# Reading a minibinder interface, side chain by side chain

An asparagine on one of the target's strands sits in the middle of this site, with two binder helices converging on it. The target is a putative nucleoprotein/polynucleotide-associated enzyme from Oceanospirillaceae, and the binder is a three-helix minibinder of 90 residues. All structures and binding effects here are computed, not measured, and may be mistaken.

Target sequence: MAGSLKDQLLNMGLVDKKKAKQAETEKRQQKKKASKARKSGQAVVDEQAEKQQQLEQQRKAKQEKDRELNRQRDEERRNREIEAQCRQMINQHHIALPKDGEVAYNFVYDKKVKTLYVDDTLQGQLIRGQLAIAVLEEKFYLLPDLFAEKIEQRIPDYVIRIEPEEEPDEDDPYADYKIPDDLMW

Starting binder: SRRRQAEESERLQQRYHPIVERRFRDAPRKIRTFVLQRVVVLINEVGYGLSARGLPGEKFLRQLRRQVRIRAEAILERYEAKERRRRARQ

The predicted pose of the binder on its target:
């Protein structure tokens, strides 16, 4: 209760009048108080509505952030599971390189030329597309085409394919530049 | 002798790596890698075909070098033409 408000009313000098005049002054002050209370009550309602809207916006923002974090965690878990599946397929189904292989099989990985040493049987299988090369932790593994297809569907970067020139070139970087089909290969 | 055949195959791909980088130096890295991959596939296929014919070691080496030189140049010329068309569209 501010004593300065009481002092302001006393400074007006209307309080020490006759009762009829004081009753009229009190009636005017009560009307002022009622109008001020109504205005203050509407301002409190407006402030509560704004605060409630702000809290609702904060709840919606938190829910959206929590949903995004959950999506990221679920995606990371799913990616780890897919990687583990591909790793298991490579470890379980790869074909061992011969210890004394004397046939070079060349390929490109990470913009560099690489060579595996194989035997005549493996060379033929690689050339005919019966085998593909899988990459795991910078190491190369031979896989039957069946498992290489399954890995490629999951993580294309884990599989290196050597395609004959006459086949459709799905990985052709010139396809992005719209070279006309009338150009013979 | 079989080891020499494999070493020559590896040496040829290593020789063509800088050739592709130089001739396609103005092309994006993706294109240079793709062209190199086509040359490497050729070297593998020529080597396989010569092995299937049973060529002896020195005849194998001479034919490997000859066939790769002729066929790789054709590949490089074909993709250089595609690269010129790509650049003309920019």
């Amino acid at each position: 209760m501010a004593g300065s408000l009481k002092d302001q009313l006393l400074n007006m000098g209307l309080v020490d009048k006759k009762k009829a005049k004081q009753a009229e002054t009190e009636k005017r002050q009560q009307k002022k108080k009622a109008s001020k209370a109504r205005k203050s009550g509407q301002a409190v309602v407006d402030e509560q509505a704004e605060k409630q809207q702000q809290l609702e916006q904060q709840r919606k923002a938190k829910q959206e952030k929590d949903r995004e974090l959950n999506r990221q965690r679920d995606e990371e878990r799913r990616n780890r599971e897919i990687e583990a599946q591909c790793r298991q397929m490579i470890n379980q189904h790869h074909i061992a390189l011969p210890k004394d292989g004397e046939v070079a099989y060349n390929f490109v990985y990470d913009k560099k030329v690489k060579t595996l040493y194989v035997d005549d049987t493996l060379q033929g299988q690689l050339i005919r597309g019966q085998l593909a090369i899988a990459v795991l932790e910078e190491k190369f593994y031979l896989l039957p085409d069946l498992f290489a297809e399954k890995i490629e569907q999951r993580i294309p970067d884990y599989v290196i394919r050597i395609e004959p020139e006459e086949e459709p070139d799905e990985d052709d970087p010139y396809a992005d530049y719209k070279i006309p089909d009338d150009l013979m290969w | 002798s079989r080891r020499r055949q494999a070493e020559e195959s590896e040496r040829l791909q290593q020789r063509y790596h800088p050739i592709v980088e130089r001739r396609f130096r103005d092309a994006p890295r993706k294109i240079r890698t793709f062209v190199l991959q086509r040359v490497v596939v050729l070297i593998n296929e020529v080597g396989y075909g010569l092995s299937a014919r049973g060529l002896p070691g020195e005849k194998f080496l001479r034919q490997l070098r000859r066939q790769v030189r002729i066929r790789a140049e054709a590949i490089l010329e074909r993709y250089e033409a595609k690269e010129r068309r790509r650049r003309a569209r920019q």

That asparagine is the target's N106. Binder helix 1 lies against the strands, helix 2 crosses them to reach a target helix, and helix 3 meets the target's acidic tail. Each variant is made from, and compared with, the best design so far, called the template.

## Along helix 2

With F34R and S51R together, is binding to the target tightened or loosened? Tightened, by the look of the prediction. Binder F34 rests against target D172 and P173, whereas R34 forms a salt bridge with target E163. Binder S51 only grazes target Q123, while R51 hydrogen-bonds to it, pairs with target D120 and leans on V103.

Both arginines plausibly suit their acidic surroundings, but neither can be credited alone. The binder also shifts, loosening some helix 1 contacts and bringing its V40 against target V113. This variant becomes the template.

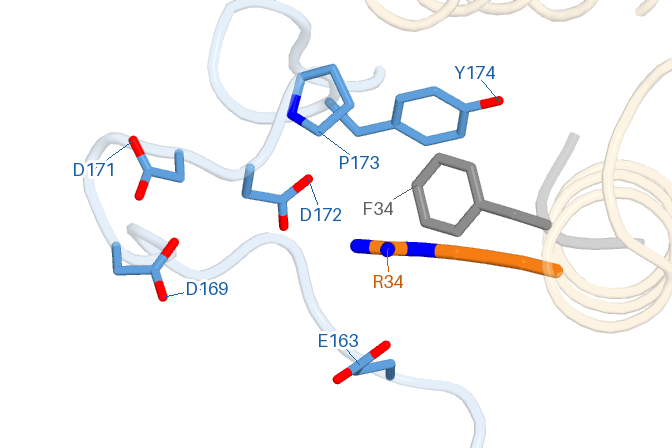
F34R near target E163, D172 and P173, with the old side chain gray, the new one orange and target residues blue. Dashes in these pictures mark polar contacts in a single prediction; the text follows the consensus of the predictions, so the two can differ.

Does V41Q favour or disfavour binding? It is predicted to favour it. Binder V41 touches only target I162, and glutamine keeps that contact while adding a hydrogen bond to target Y105. A longer side chain probably reaches surface that the short, branched valine cannot. The change is carried forward.

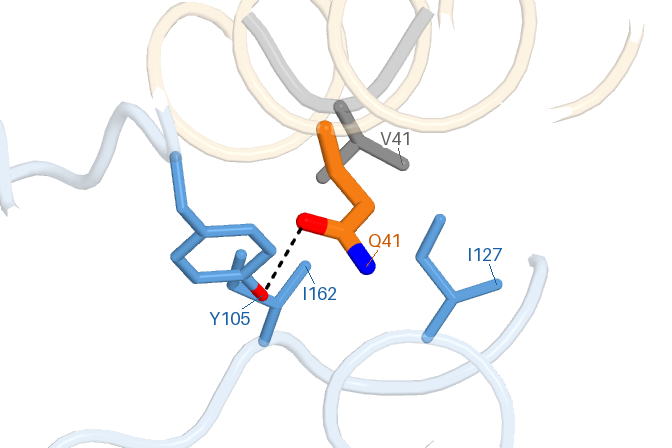
V41Q beside target Y105, I127 and I162.

What happens to affinity when E45F is introduced? Predicted affinity falls steeply. Binder E45 lies against target I127, which might seem a good partner for phenylalanine, yet the variant cannot be placed reliably on the target. The rigid ring may be hard to accommodate, though there are no dependable contacts to confirm this. The template keeps its glutamate.

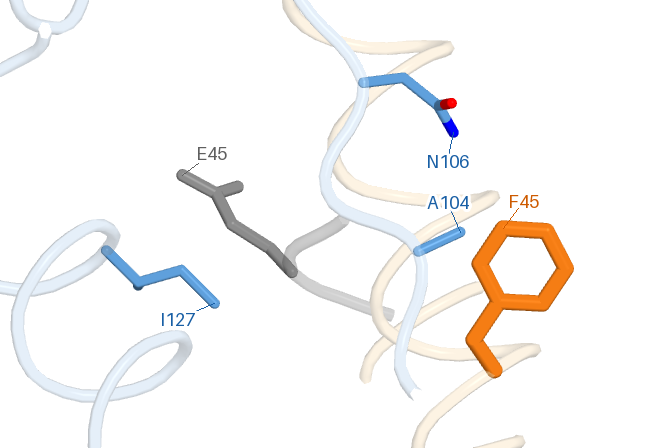
E45F, with the variant laid onto the earlier design's pose, near target A104, N106 and I127.

What is the net effect of altering the template to give Y48V? A large loss in modelled binding. Binder Y48 spreads over Q123, G124 and I127 of the target helix and hydrogen-bonds to its R128. With valine, no trustworthy arrangement emerges. Glycine leaves a shallow spot on a helix that a ring can cover, and valine is probably too short to do so, besides lacking a hydroxyl. Tyrosine stays.

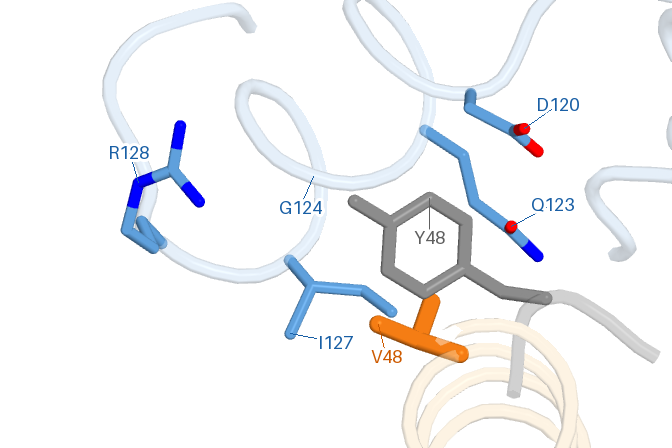
Y48V opposite target Q123, G124, I127 and R128.

## Across the target's strands

Does R2L tighten or loosen binding? Seemingly neither, as modelled. Binder R2 touches target E102 and forms a salt bridge with target D120. Leucine keeps only the first contact, and the binder shifts. The bridge may be dispensable because binder R51 also pairs with that aspartate. The template is unchanged.

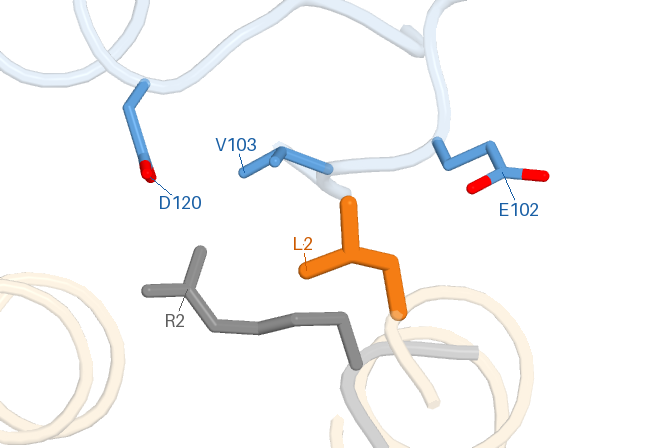
R2L near target E102, V103 and D120.

Is binding favoured or disfavoured by Q13A? Favoured, the prediction says. In the template, binder Q13 leans on target V113 but has lost the hydrogen bonds it makes in the starting design. Alanine sits against target N106 instead.

Nearby, binder A6 regains target V103 and Y117, and binder Q14 hydrogen-bonds to the backbone of target V113, although binder E45 loses touch with target I127. Trimming an underused side chain may let helix 1 settle more snugly on the strands. Q13A joins the template.

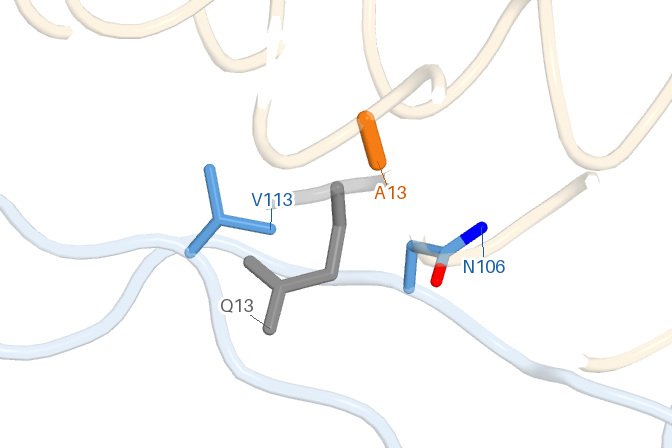
Q13A beside target N106 and V113.

How does affinity respond to N44F? It is expected to fall. Binder N44 nestles against target Y105 and N106, hydrogen-bonding to both the backbone and side chain of the latter. Phenylalanine touches a broader patch, target A104, Y105, Q123, L126, I127 and I162, and its backbone bonds to Q123.

However, the bonds to target N106 vanish, including the one from binder S9, and the binder shifts, pulling its Q37 off target R161 and I162. Extra packing and new bonds elsewhere apparently do not repay the loss of a well-matched polar pairing. Asparagine is retained.

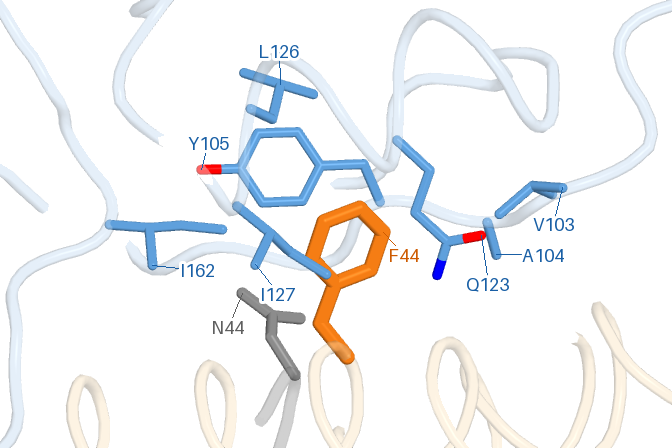
N44F among target A104, Y105, Q123, L126, I127 and I162.

## Around helices 2 and 3

What does R85N do to binding overall? There is no net effect in the prediction. Near the end of binder helix 3, neither arginine nor asparagine holds a lasting contact with the target, so removing the charge presumably costs little. The change is not kept.

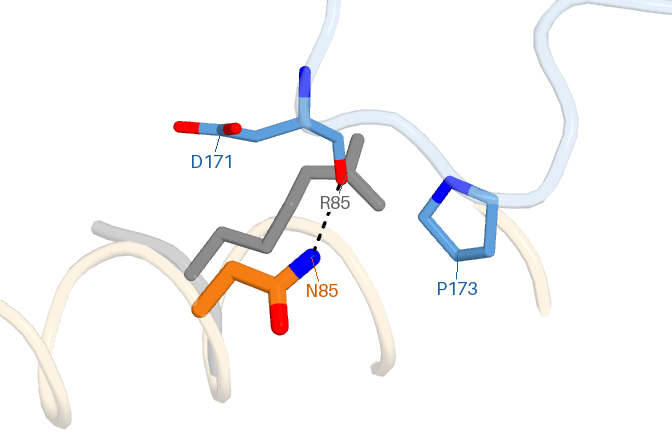
R85N, with the old binder laid onto the new pose, near target D171 and P173.

With V40I and R62I, is binding tighter or looser? The computed answer is neither. Binder I40 touches the same target residues as valine, N106, F107 and V113, and binder H17 gains a contact with V113. Binder position 62 has no stable partner either way. The extra methyl group at 40 seems tolerated, although it is not tested alone, and the template takes neither change.

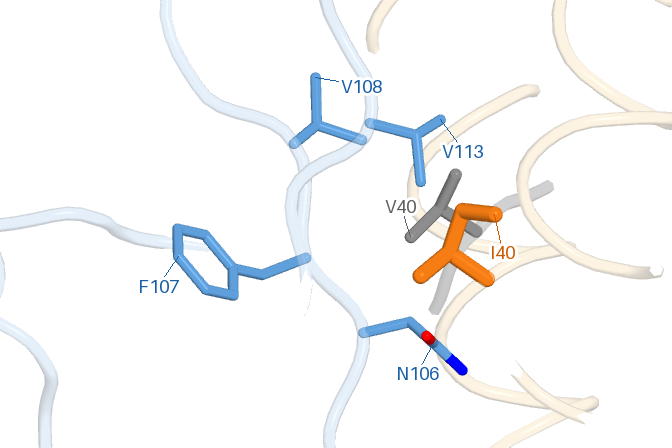
V40I against target N106, F107, V108 and V113.

Does R29E work for or against binding? It is predicted to do neither. Binder R29 lies against target K111, putting two positive charges close together. Glutamate removes that repulsion and keeps the contact, but forms no salt bridge. Water may screen these flexible side chains enough that their charges matter little. Arginine remains.

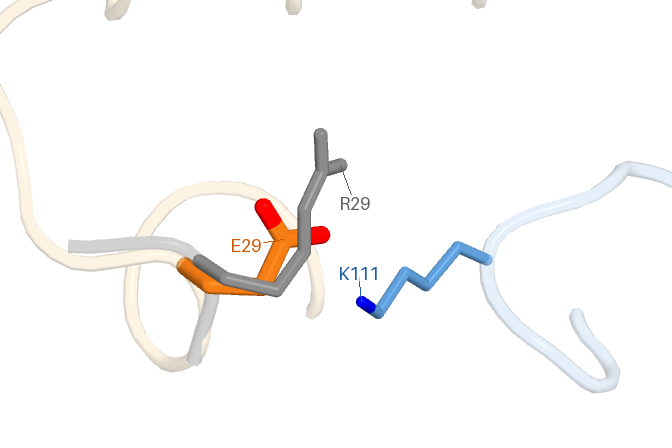
R29E next to target K111.

## Helices 1 and 3

What happens to affinity when R2E and A6R arrive together? Modelled affinity holds steady. Binder E2 gives up the salt bridge to target D120 and sits against the like-charged target E102. Binder R6 keeps alanine's contacts with target V103, A104 and Y117, adding E102 and a hydrogen bond to the backbone of G101. A loss and a gain may cancel, or both may be minor. Neither change is adopted.

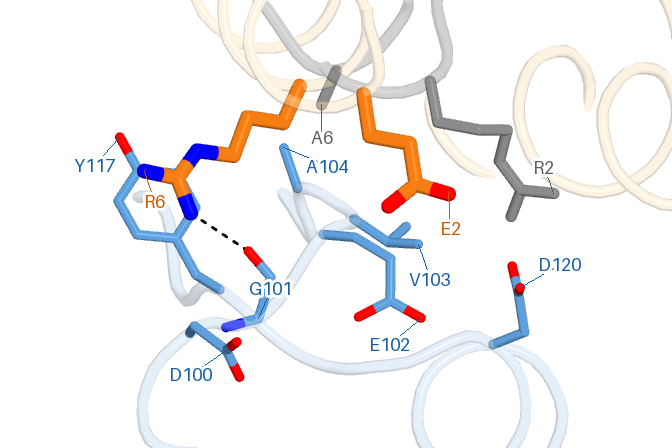
A6R and R2E near target G101, E102, V103, A104, Y117 and D120.

Does the Q63E variant bring a net gain or loss? Neither is predicted. This helix 3 position has no persistent target contact as glutamine or glutamate. The binder shifts and its Q37 loses hold of the target loop from R161 to E163, but the contacts do not explain why this happens or why it costs so little. The template stands.

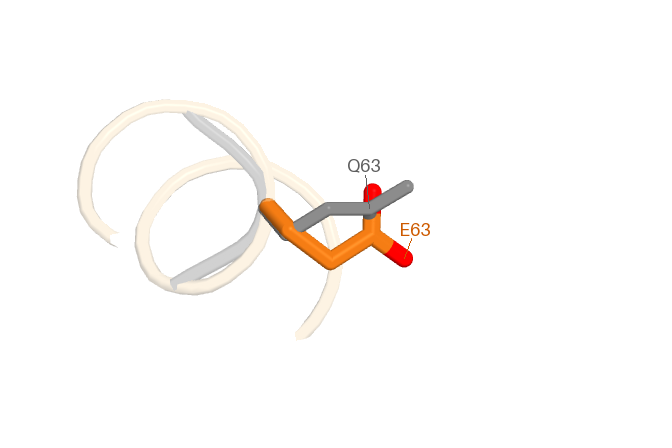
Q63E, with the old binder laid onto the new pose and no target residue close enough to draw.

Is binding tightened or loosened by S9D? Neither, going by the model. Binder S9 hydrogen-bonds to target N106, and aspartate does the same while also touching target A104. Binder A6 loses its own contact with that alanine, and the backbone of binder N44 gains a bond to target Q123. This looks like an even trade between small polar residues, and serine stays.

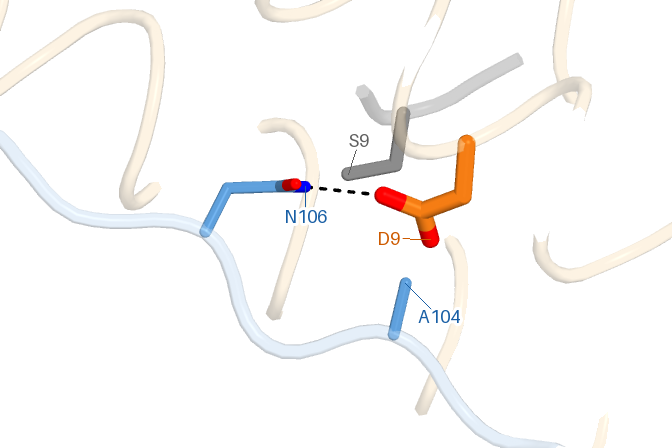
S9D beside target A104 and N106.

Does K59I favour binding or disfavour it? In the prediction it does neither. Binder K59, on helix 3, has no regular partner on the target, and isoleucine finds none. Swapping charge for hydrophobic bulk here seems to leave the interface alone, so the lysine is kept.

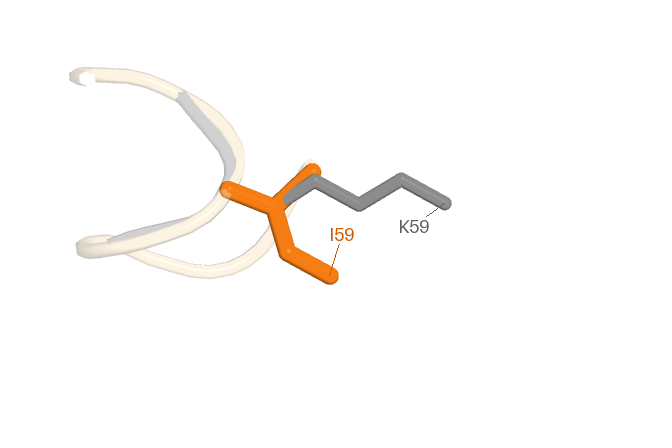
K59I, with the old binder laid onto the new pose and no target residue within drawing range.

What becomes of affinity with R62L? It is expected to hold steady. Neither arginine nor leucine engages the target consistently from this position. Farther along helix 3, binder R71 picks up a contact with target W185, without evident benefit. The change is set aside.

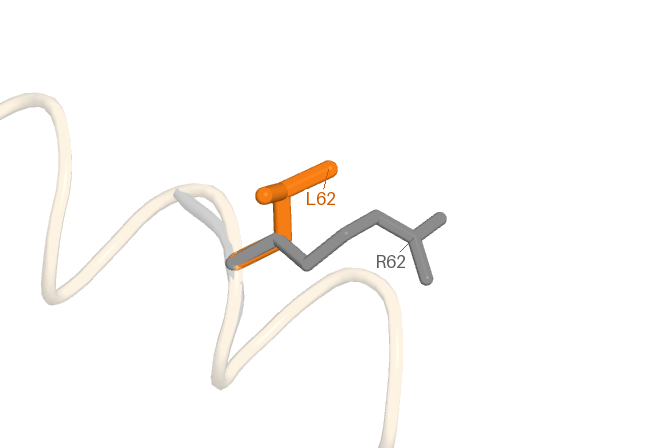
R62L, with the old binder laid onto the new pose and no target residue near enough to show.

What is the net effect of R62W? None on computed binding. Tryptophan, like the arginine it replaces, makes no lasting target contact. Together with the leucine and isoleucine variants, this suggests that binder position 62 lies outside the interface, where a hydrophobic side chain has no target surface to bury. The template is again unchanged.

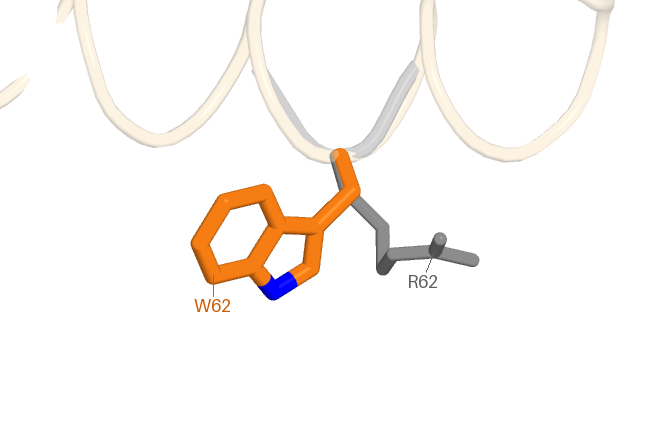
R62W, with the old binder laid onto the new pose and the target too distant to draw.

## The middle of helix 2

With Q41M, is binding tightened or loosened? Seemingly neither, as predicted. Binder Q41 hydrogen-bonds to target Y105 and touches I162. Methionine drops the bond but lies against both target I127 and I162, while binder Q37 loses its bonds to the backbone of target R161 and E163.

Since methionine matches glutamine and glutamine beats valine, reach probably matters more here than that particular hydrogen bond. Glutamine stays.

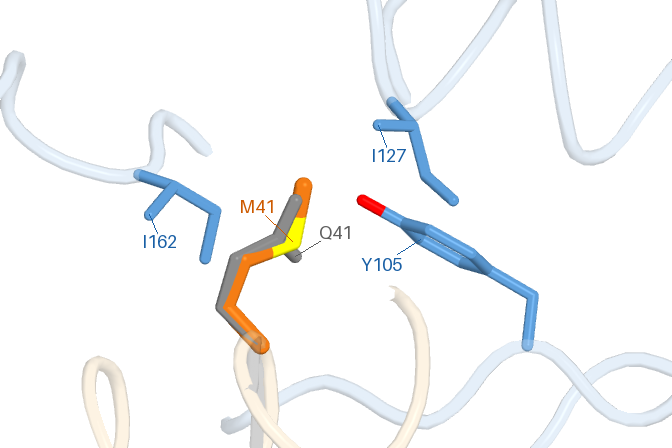
Q41M, with the old binder laid onto the new pose, beside target Y105, I127 and I162.

## The whole interface

The best design carries Q13A, F34R, V41Q and S51R. Its predicted binding is far better than that of the start, and its interface is modelled with confidence.

Best binder: SRRRQAEESERLAQRYHPIVERRFRDAPRKIRTRVLQRVVQLINEVGYGLRARGLPGEKFLRQLRRQVRIRAEAILERYEAKERRRRARQ

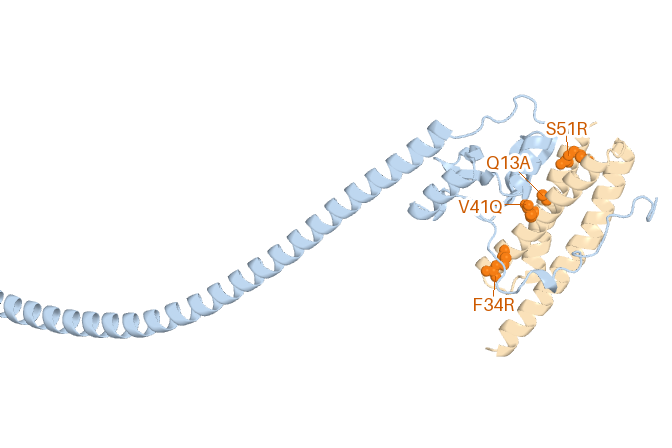
The whole final complex, with the target pale blue, the binder pale orange and side chains that differ from the start as orange spheres.

The predictions favour an interface carried by binder helix 2. It wants an asparagine at 44 to pair with target N106, a tyrosine at 48 to cover the target helix around G124, and a long, flexible side chain at 41, polar or not, beside target I162. Binder L36 and V40 supply hydrophobic packing on the strands, while binder Q37 and R38 meet the backbone of the target loop.

Arginines at binder 34 and 51 are favoured as a pair, though only R51 retains a salt bridge in the final model, to target D120. On helix 1, alanine is preferred to glutamine at 13, and either serine or aspartate serves at 9. On helix 3, binder R78, Y79 and K82 gather around target E165, but no variant tests them.

The predictions argue against phenylalanine at binder 44 or 45, and against shrinking 48 to valine. They offer little for altering charges at 2 and 29, or for changing 59, 62, 63 and 85, which have no steady hold on the target.